User: The target is a glutaredoxin from Salipaludibacillus: MESKLIVYTSNGCPYCKQVGEFLEDNHAEFEERNISENKDFFREWKAANAMGTPLTCFGEMQVLGCNEKKLREMIKVSKKKQA

The starting design is a 94-residue minibinder: SAEEAAEDAYIAFLRAHAKYGGDAEKMVRAAVDWVMREVAEEYKDEALEYLKSSAELMERNIRENPGDYGPRNRREFEYLKLSVEELERRLGAR

Predicted structure:
Amino acid sequence: MESKLIVYTSNGCPYCKQVGEFLEDNHAEFEERNISENKDFFREWKAANAMGTPLTCFGEMQVLGCNEKKLREMIKVSKKKQA
Amino acid sequence: SAEEAAEDAYIAFLRAHAKYGGDAEKMVRAAVDWVMREVAEEYKDEALEYLKSSAELMERNIRENPGDYGPRNRREFEYLKLSVEELERRLGAR
Repeated sequence: MESKLIVYTSNGCPYCKQVGEFLEDNHAEFEERNISENKDFFREWKAANAMGTPLTCFGEMQVLGCNEKKLREMIKVSKKKQA
Repeated sequence: SAEEAAEDAYIAFLRAHAKYGGDAEKMVRAAVDWVMREVAEEYKDEALEYLKSSAELMERNIRENPGDYGPRNRREFEYLKLSVEELERRLGAR
């Protein structure tokens, strides 16, 4: 269903801004979903079972935290599917 | 419902962590006080079990993929465990 990058964030999450900036620097479009402020986003995040934020998702791919290697791989995949 | 109360309990934990995460005692007390005050008595055991299963899942995730969980995630896990322990203590004292 979703073919875009989603970043699940929470209040007080210091690495959430870092991931957002990393995605912007790599020209990846993404949607931020704050799980502290929206119960539907909380449920989506909880179903992903990673139990942490920031959680970056594209389809079935997930990257927890600021793992730049994995984020670059996800961005590459997302740009191929969006092309 | 019991599921909504359990979800609300975890959201309360997240809010307490955001507000007091530099002070473990304040964070744990705020999260547990919220559950004791705001969750209906008939749903408190479900809320406890939801937090426990969440902690168990996080423990498994860290064990299976330790490189994905840095110091902040591990600290959050420790706070969740402490919150579960304190909630267990308060419910056992009823």

Where do they meet?

Model: The binder's helix 1 lies against target Lys39, Phe42, Arg43 and Trp45. Helix 3 meets target Lys46 and the loop from Asn49 to Met51, while the following binder loop and helix 4 reach target Leu64, Pro14 and Tyr15. All structures and outcomes here are predicted, not measured, so real binding may differ.

User: With that design as the reference, what does changing the binder's methionine 58 to phenylalanine do?

Model: It scores above the starting design and becomes the reference. Both side chains, on helix 3, rest against target Met51. The partner is unchanged, so the benefit may come from a rigid aromatic ring fitting that methionine better than a flexible chain does.

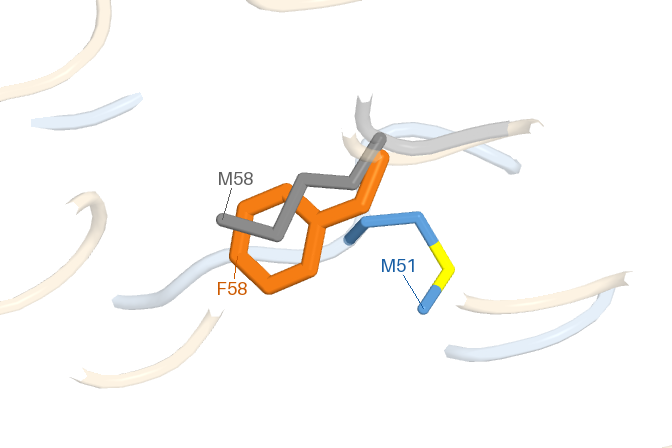
Methionine 58 to phenylalanine beside target Met51, with the old side chain gray, the new one orange and target residues blue. These views use one predicted model apiece and draw its polar contacts as dashes; only those that persist from model to model count as bonds in the text.

User: What about glutamate 7 to glutamine with phenylalanine 58 to isoleucine?

Model: The pair scores far below the reference and is dropped. The variant has no reliable placement on the target. Glutamine cannot keep the salt bridge from Glu7, on helix 1, to target Arg43, and isoleucine removes the ring beside target Met51. Either could be responsible.

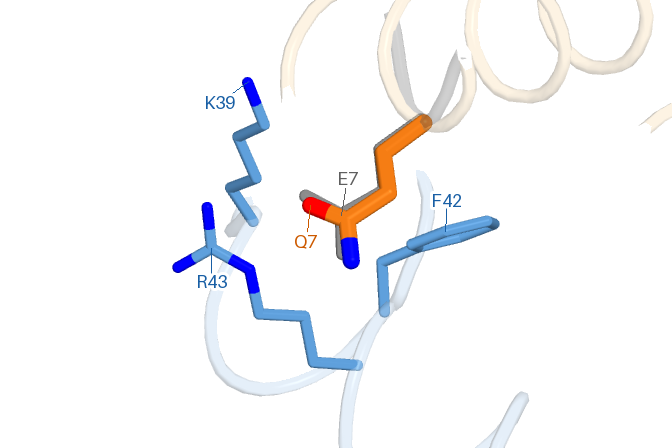
Glutamate 7 to glutamine near target Lys39, Phe42 and Arg43, with the variant laid onto the reference pose.

User: How does aspartate 8 to glutamate fare?

Model: It scores level with the reference, which stays. The longer acid on helix 1 keeps the salt bridge to target Lys39 and also leans on that lysine, while binder Ile11 loses touch with it. Either acid appears to suit.

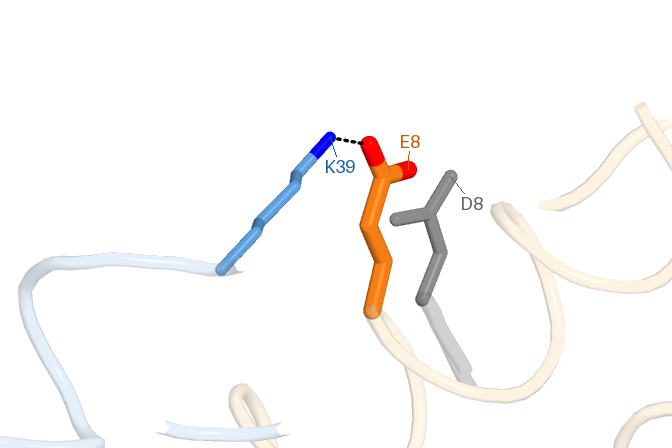
Aspartate 8 to glutamate beside target Lys39.

User: Next, tyrosine 10 to serine and isoleucine 11 to phenylalanine?

Model: Together they are computed to be highly unfavorable and are discarded. No dependable pose emerges. In the reference, these helix 1 neighbors both cover target Phe42, and Tyr10 also reaches target Trp45 and Met51. Serine is probably too small for that nonpolar patch, but the trial cannot separate the replacements.

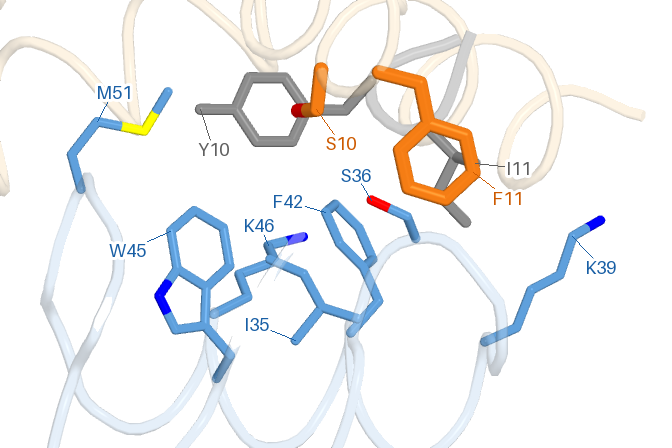
Tyrosine 10 to serine and isoleucine 11 to phenylalanine near target Lys39, Phe42, Trp45 and Met51.

User: What happens with glutamate 7 to arginine?

Model: This is predicted to destabilize the complex severely, so Glu7 stays. The binder's position becomes uncertain, leaving no new contacts to interpret. Reversing the charge would turn the attraction to target Arg43 into repulsion, a likely cause.

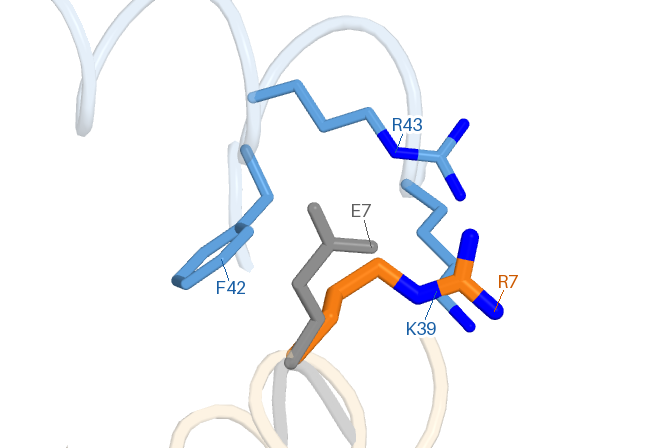
Glutamate 7 to arginine near target Lys39, Phe42 and Arg43, with the variant superimposed on the reference pose.

User: And aspartate 8 to glycine plus phenylalanine 58 to aspartate?

Model: That variant falls far below the reference in score and is set aside. It finds no convincing pose. Glycine gives up the salt bridge to target Lys39, and aspartate puts a charge where a ring meets nonpolar target Met51. This trial alone cannot divide the blame.

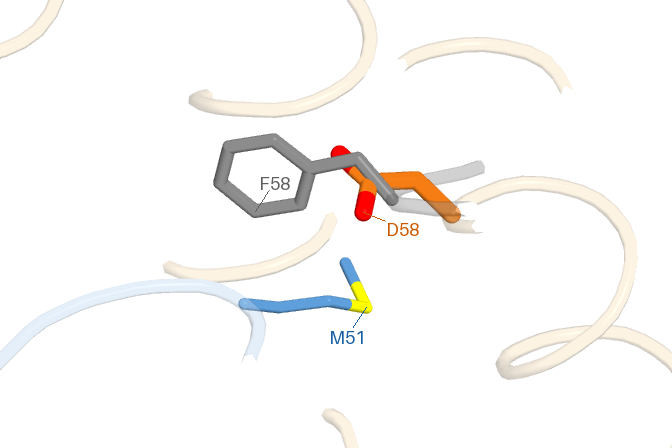
Phenylalanine 58 to aspartate beside target Met51.

User: What comes of isoleucine 11 to tyrosine with asparagine 73 to histidine?

Model: The combination is computed to be roughly neutral and is not kept. Tyr11 retains the contacts with target Lys39 and Phe42, touches target Ser36 and hydrogen-bonds to the backbone of target Ile35. On helix 4, His73 preserves the bond to the target Thr53 backbone and adds contact with target Tyr15. However, binder Leu14 and Arg15 lose contacts on the target, which may offset the gains.

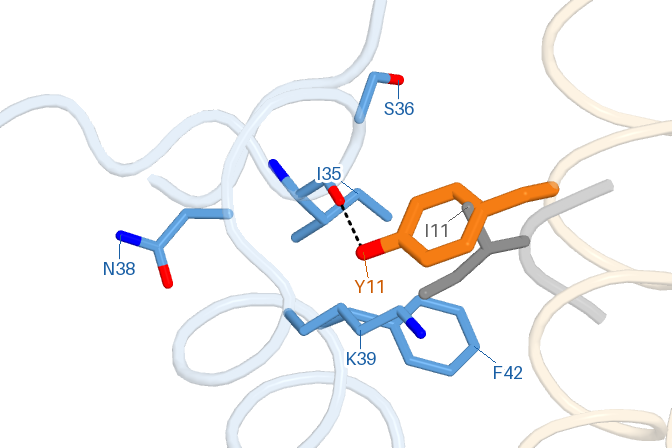
Isoleucine 11 to tyrosine among target Ile35, Ser36, Lys39 and Phe42.

User: How about glutamate 7 to aspartate?

Model: The replacement is predicted to stabilize the complex and enters the reference. Asp7 still touches target Phe42 and now forms salt bridges with both target Arg43 and Lys46. Binder Glu3 also pairs with that lysine, though binder Ser54 loses its hydrogen bond to it. The shorter acid seems better placed between the positive charges.

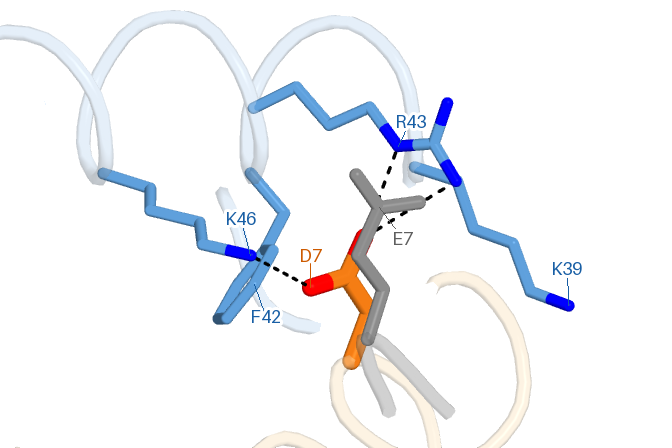
Glutamate 7 to aspartate near target Phe42, Arg43 and Lys46.

User: What of tyrosine 10 to phenylalanine and leucine 14 to histidine?

Model: They score far below the reference, and neither is retained. Phe10 keeps target Phe42 and Met51 but trades target Trp45 for Lys46. Further along helix 1, His14 touches that tryptophan instead of target Ile35, the partner of Leu14. The missing hydroxyl or the more polar histidine could each upset this largely nonpolar patch.

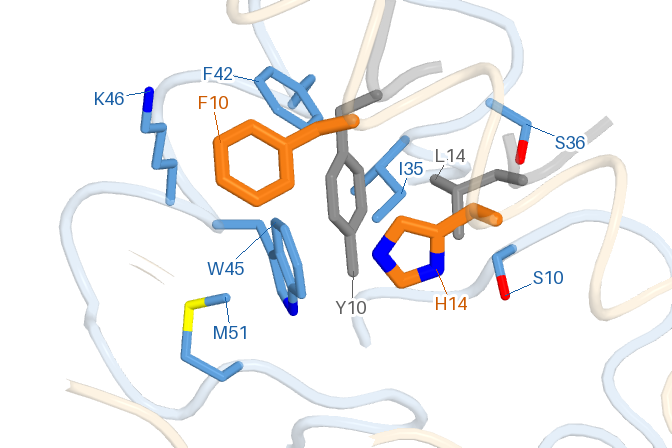
Tyrosine 10 to phenylalanine and leucine 14 to histidine near target Ile35, Phe42, Trp45, Lys46 and Met51.

User: Then asparagine 61 to glutamine with arginine 72 to tryptophan?

Model: This pair is computed to be favorable, and both carry forward. Gln61, on helix 3, keeps the hydrogen bond to the target Met51 backbone, adds one to the target Asn49 backbone and rests on target Ala50. On helix 4, Trp72 gives up arginine's bond to the target Pro14 backbone but spreads its contact from target Pro14 and Tyr15 to Gly12 and Cys13. A longer amide and a broad ring could both help, so neither gets sole credit.

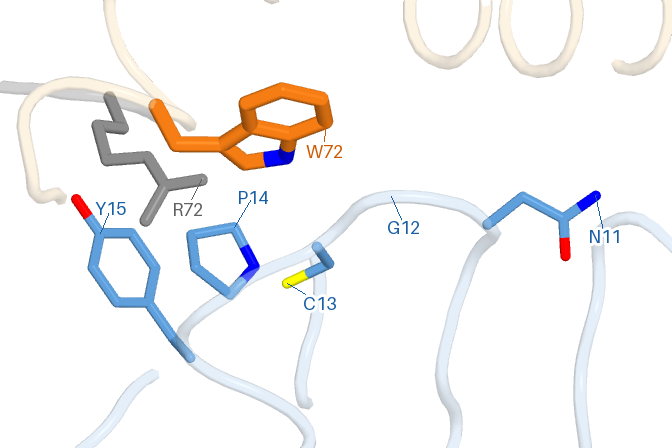
Arginine 72 to tryptophan against target Gly12, Cys13, Pro14 and Tyr15.

User: What does glycine 70 to proline do?

Model: It scores below the reference, so glycine remains. Gly70, in the loop before helix 4, only grazes target Tyr15. Proline presses on that tyrosine, but binder Trp72 and Asn73 lose contact with it, including Trp72's backbone hydrogen bond. The rigid proline probably displaces more useful interactions than it supplies.

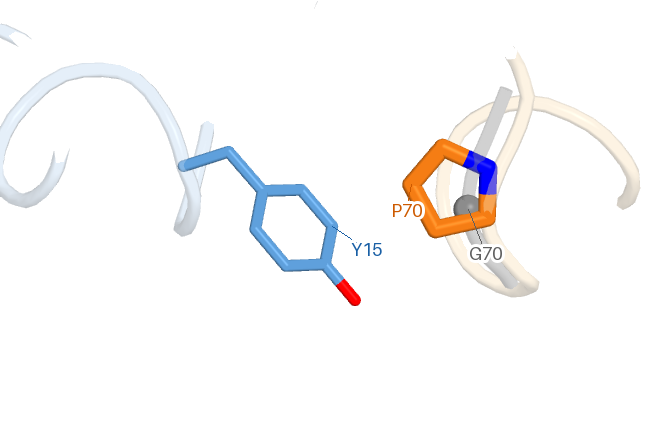
Glycine 70 to proline beside target Tyr15.

User: And serine 54 to aspartate?

Model: That is predicted to destabilize the complex and is left out. Ser54, on helix 3, only brushes target Met51. Aspartate sits against it and forms a salt bridge with target Lys46, but binder Tyr50 comes away from target Phe42 and Lys46. The new charge pair apparently fails to repay the lost aromatic contact.

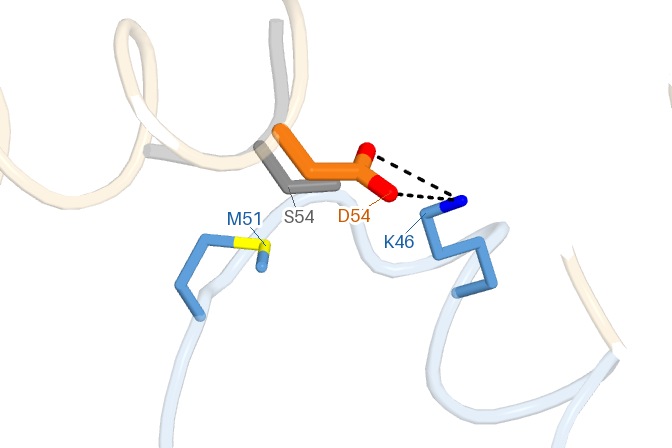
Serine 54 to aspartate near target Lys46 and Met51.

User: How do tyrosine 10 to methionine and serine 54 to isoleucine compare?

Model: They are computed to be very unfavorable, leaving the reference unchanged. Met10 holds target Phe42 but misses target Trp45 and Met51. Ile54 makes contact with that methionine, while binder Tyr50 again leaves target Phe42. Losing the ring at 10 or adding bulk at 54 could each contribute.

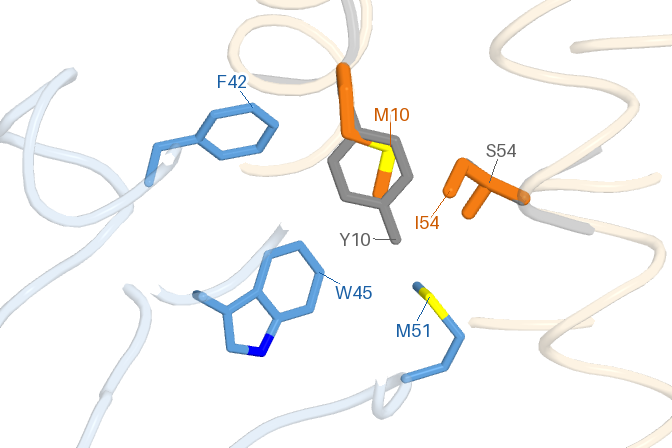
Tyrosine 10 to methionine and serine 54 to isoleucine near target Phe42, Trp45 and Met51.

User: What about aspartate 8 to glycine alone?

Model: Its score is about even with the reference, and Asp8 stays. The salt bridge to target Lys39 disappears with nothing in its place, so it seems dispensable. This suggests that Asp58 is the larger problem in the earlier pairing, although the reference differs between those trials.

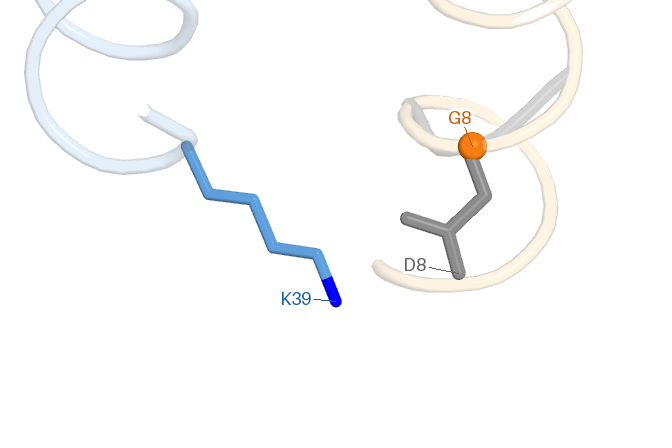
Aspartate 8 to glycine beside target Lys39.

User: Next, aspartate 7 to tryptophan with tyrosine 50 to tryptophan?

Model: A large destabilization of the complex is predicted, and both are dropped. Trp7 lies against target Phe42 and Arg43 but forfeits the salt bridges to target Arg43 and Lys46. Trp50, on helix 3, keeps tyrosine's partners, target Phe42 and Lys46. The lost charge fits the other trials at position 7, though Trp50 may also cost something.

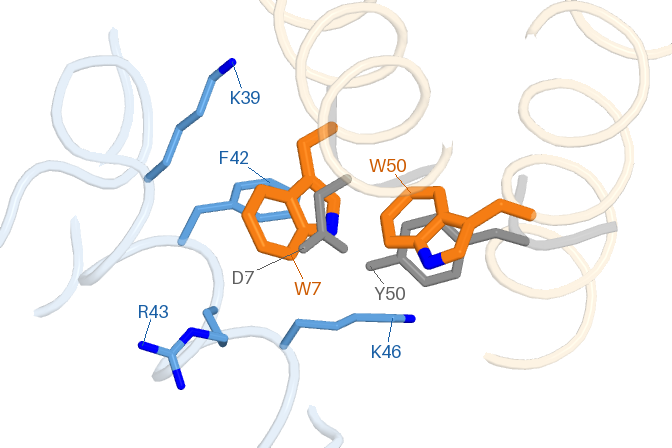
Aspartate 7 to tryptophan and tyrosine 50 to tryptophan near target Phe42, Arg43 and Lys46.

User: How does aspartate 68 to isoleucine turn out?

Model: It comes out below the reference in score and is not adopted. Both versions of this loop residue touch target Leu64, and binder Gln61 even gains contact with target Met51, so the contacts do not explain the drop. Negative charge may matter here, since Asp68 pairs with target Lys70 in the starting design.

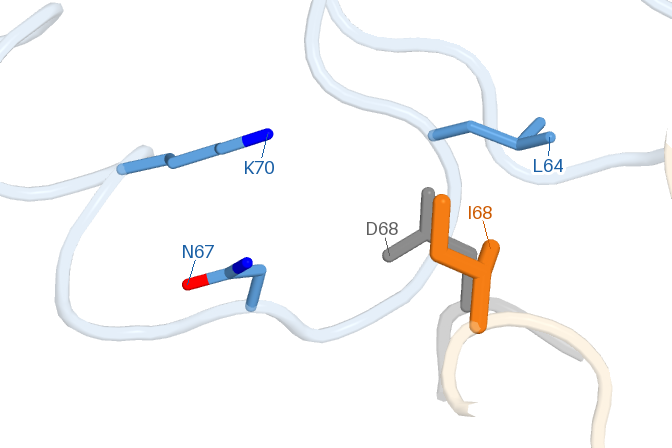
Aspartate 68 to isoleucine near target Leu64, Asn67 and Lys70.

User: And alanine 18 to isoleucine?

Model: The computed effect is strongly unfavorable, so alanine is kept. Either residue, on helix 1, touches target Asn11, but with isoleucine the salt bridge from binder Arg15 to target Glu37 is lost. The branched side chain may be too bulky to let the helix sit close.

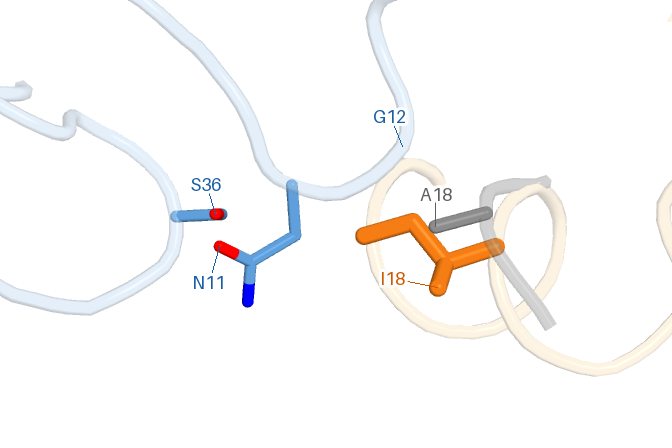
Alanine 18 to isoleucine near target Asn11, Gly12 and Ser36.

User: What follows from glutamate 4 to valine with alanine 5 to aspartate?

Model: These are predicted to stabilize the complex, and both join the reference. They sit in the loop before helix 1. Glu4 only skims target Arg43, and neither Val4 nor Ala5 has a lasting target contact. Asp5 forms salt bridges with target Lys39 and Arg43, and binder Asp8 and Ile11 settle against that lysine. A better-placed acid is a plausible reason, although no trial isolates it.

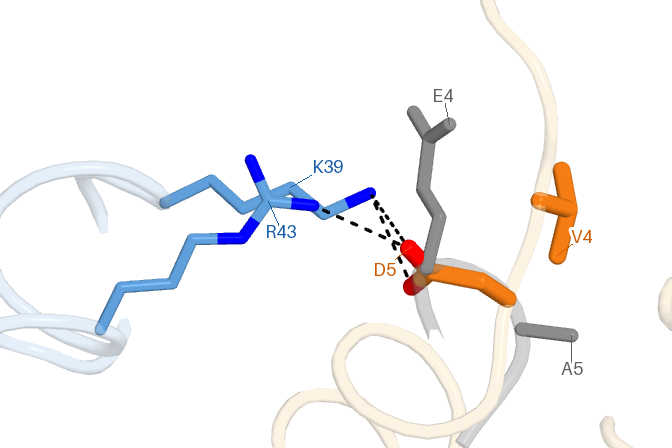
Glutamate 4 to valine and alanine 5 to aspartate near target Lys39 and Arg43.

User: What about isoleucine 11 to phenylalanine alone?

Model: It scores far below the reference, and Ile11 remains. The ring keeps target Ser36, Lys39 and Phe42 and adds target Asn38, while binder Asp8 stops leaning on target Lys39 and binder Tyr50 leaves target Phe42. Size alone is an unlikely explanation, since tyrosine is tolerated alongside His73. Perhaps a ring here needs tyrosine's hydrogen bond to compensate for disturbing its neighbors.

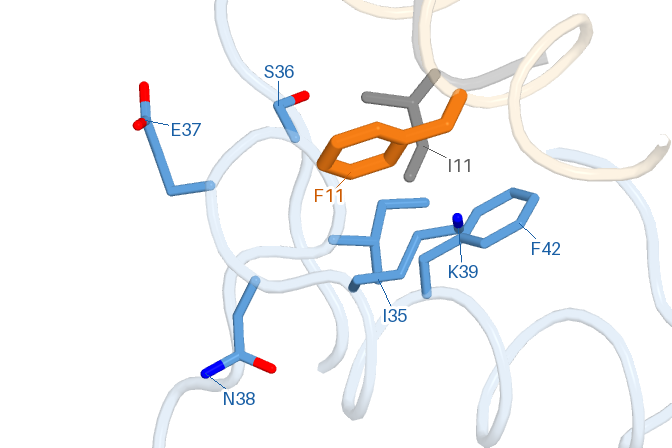
Isoleucine 11 to phenylalanine among target Ser36, Asn38, Lys39 and Phe42.

User: Which design is best overall?

Model: The one carrying Val4, Asp5, Asp7, Phe58, Gln61 and Trp72. It scores far above the starting design, and its interface is predicted with confidence.

Its sequence is: SAEVDADDAYIAFLRAHAKYGGDAEKMVRAAVDWVMREVAEEYKDEALEYLKSSAELFERQIRENPGDYGPWNRREFEYLKLSVEELERRLGAR

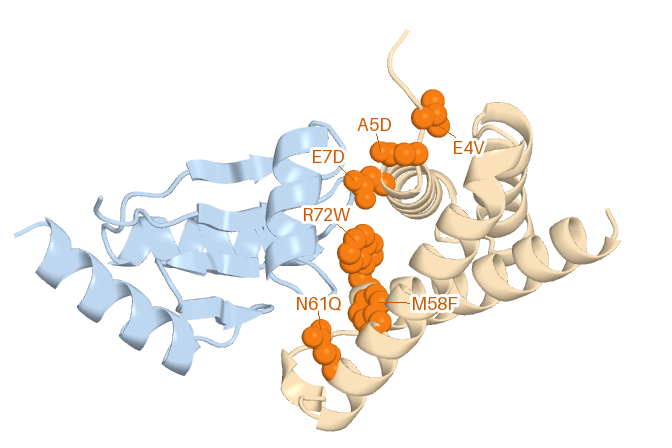
The final complex, with the target pale blue, the binder pale orange and side chains that differ from the start as orange spheres.

User: So what does this target want from a binder?

Model: The predictions favor acids facing target Lys39, Arg43 and Lys46, especially aspartate at binder position 7 and probably at 5, while position 8 is tolerant. Over target Phe42, Trp45 and Met51, they favor a nonpolar surface from binder Tyr10, Ile11, Leu14, Tyr50 and Phe58, though the evidence for 10, 14 and 50 comes from paired replacements. Binder Gln61, bonding to the target's backbone, and Trp72, covering target Gly12 through Tyr15, are favored together.

They favor keeping binder Ala18, Ser54 and Gly70 small and Asp68 acidic. They disfavor removing or reversing the charge at 7, phenylalanine at 11 and probably a charge at 58. A new contact tends to bring no predicted benefit when it pulls neighboring residues off the target.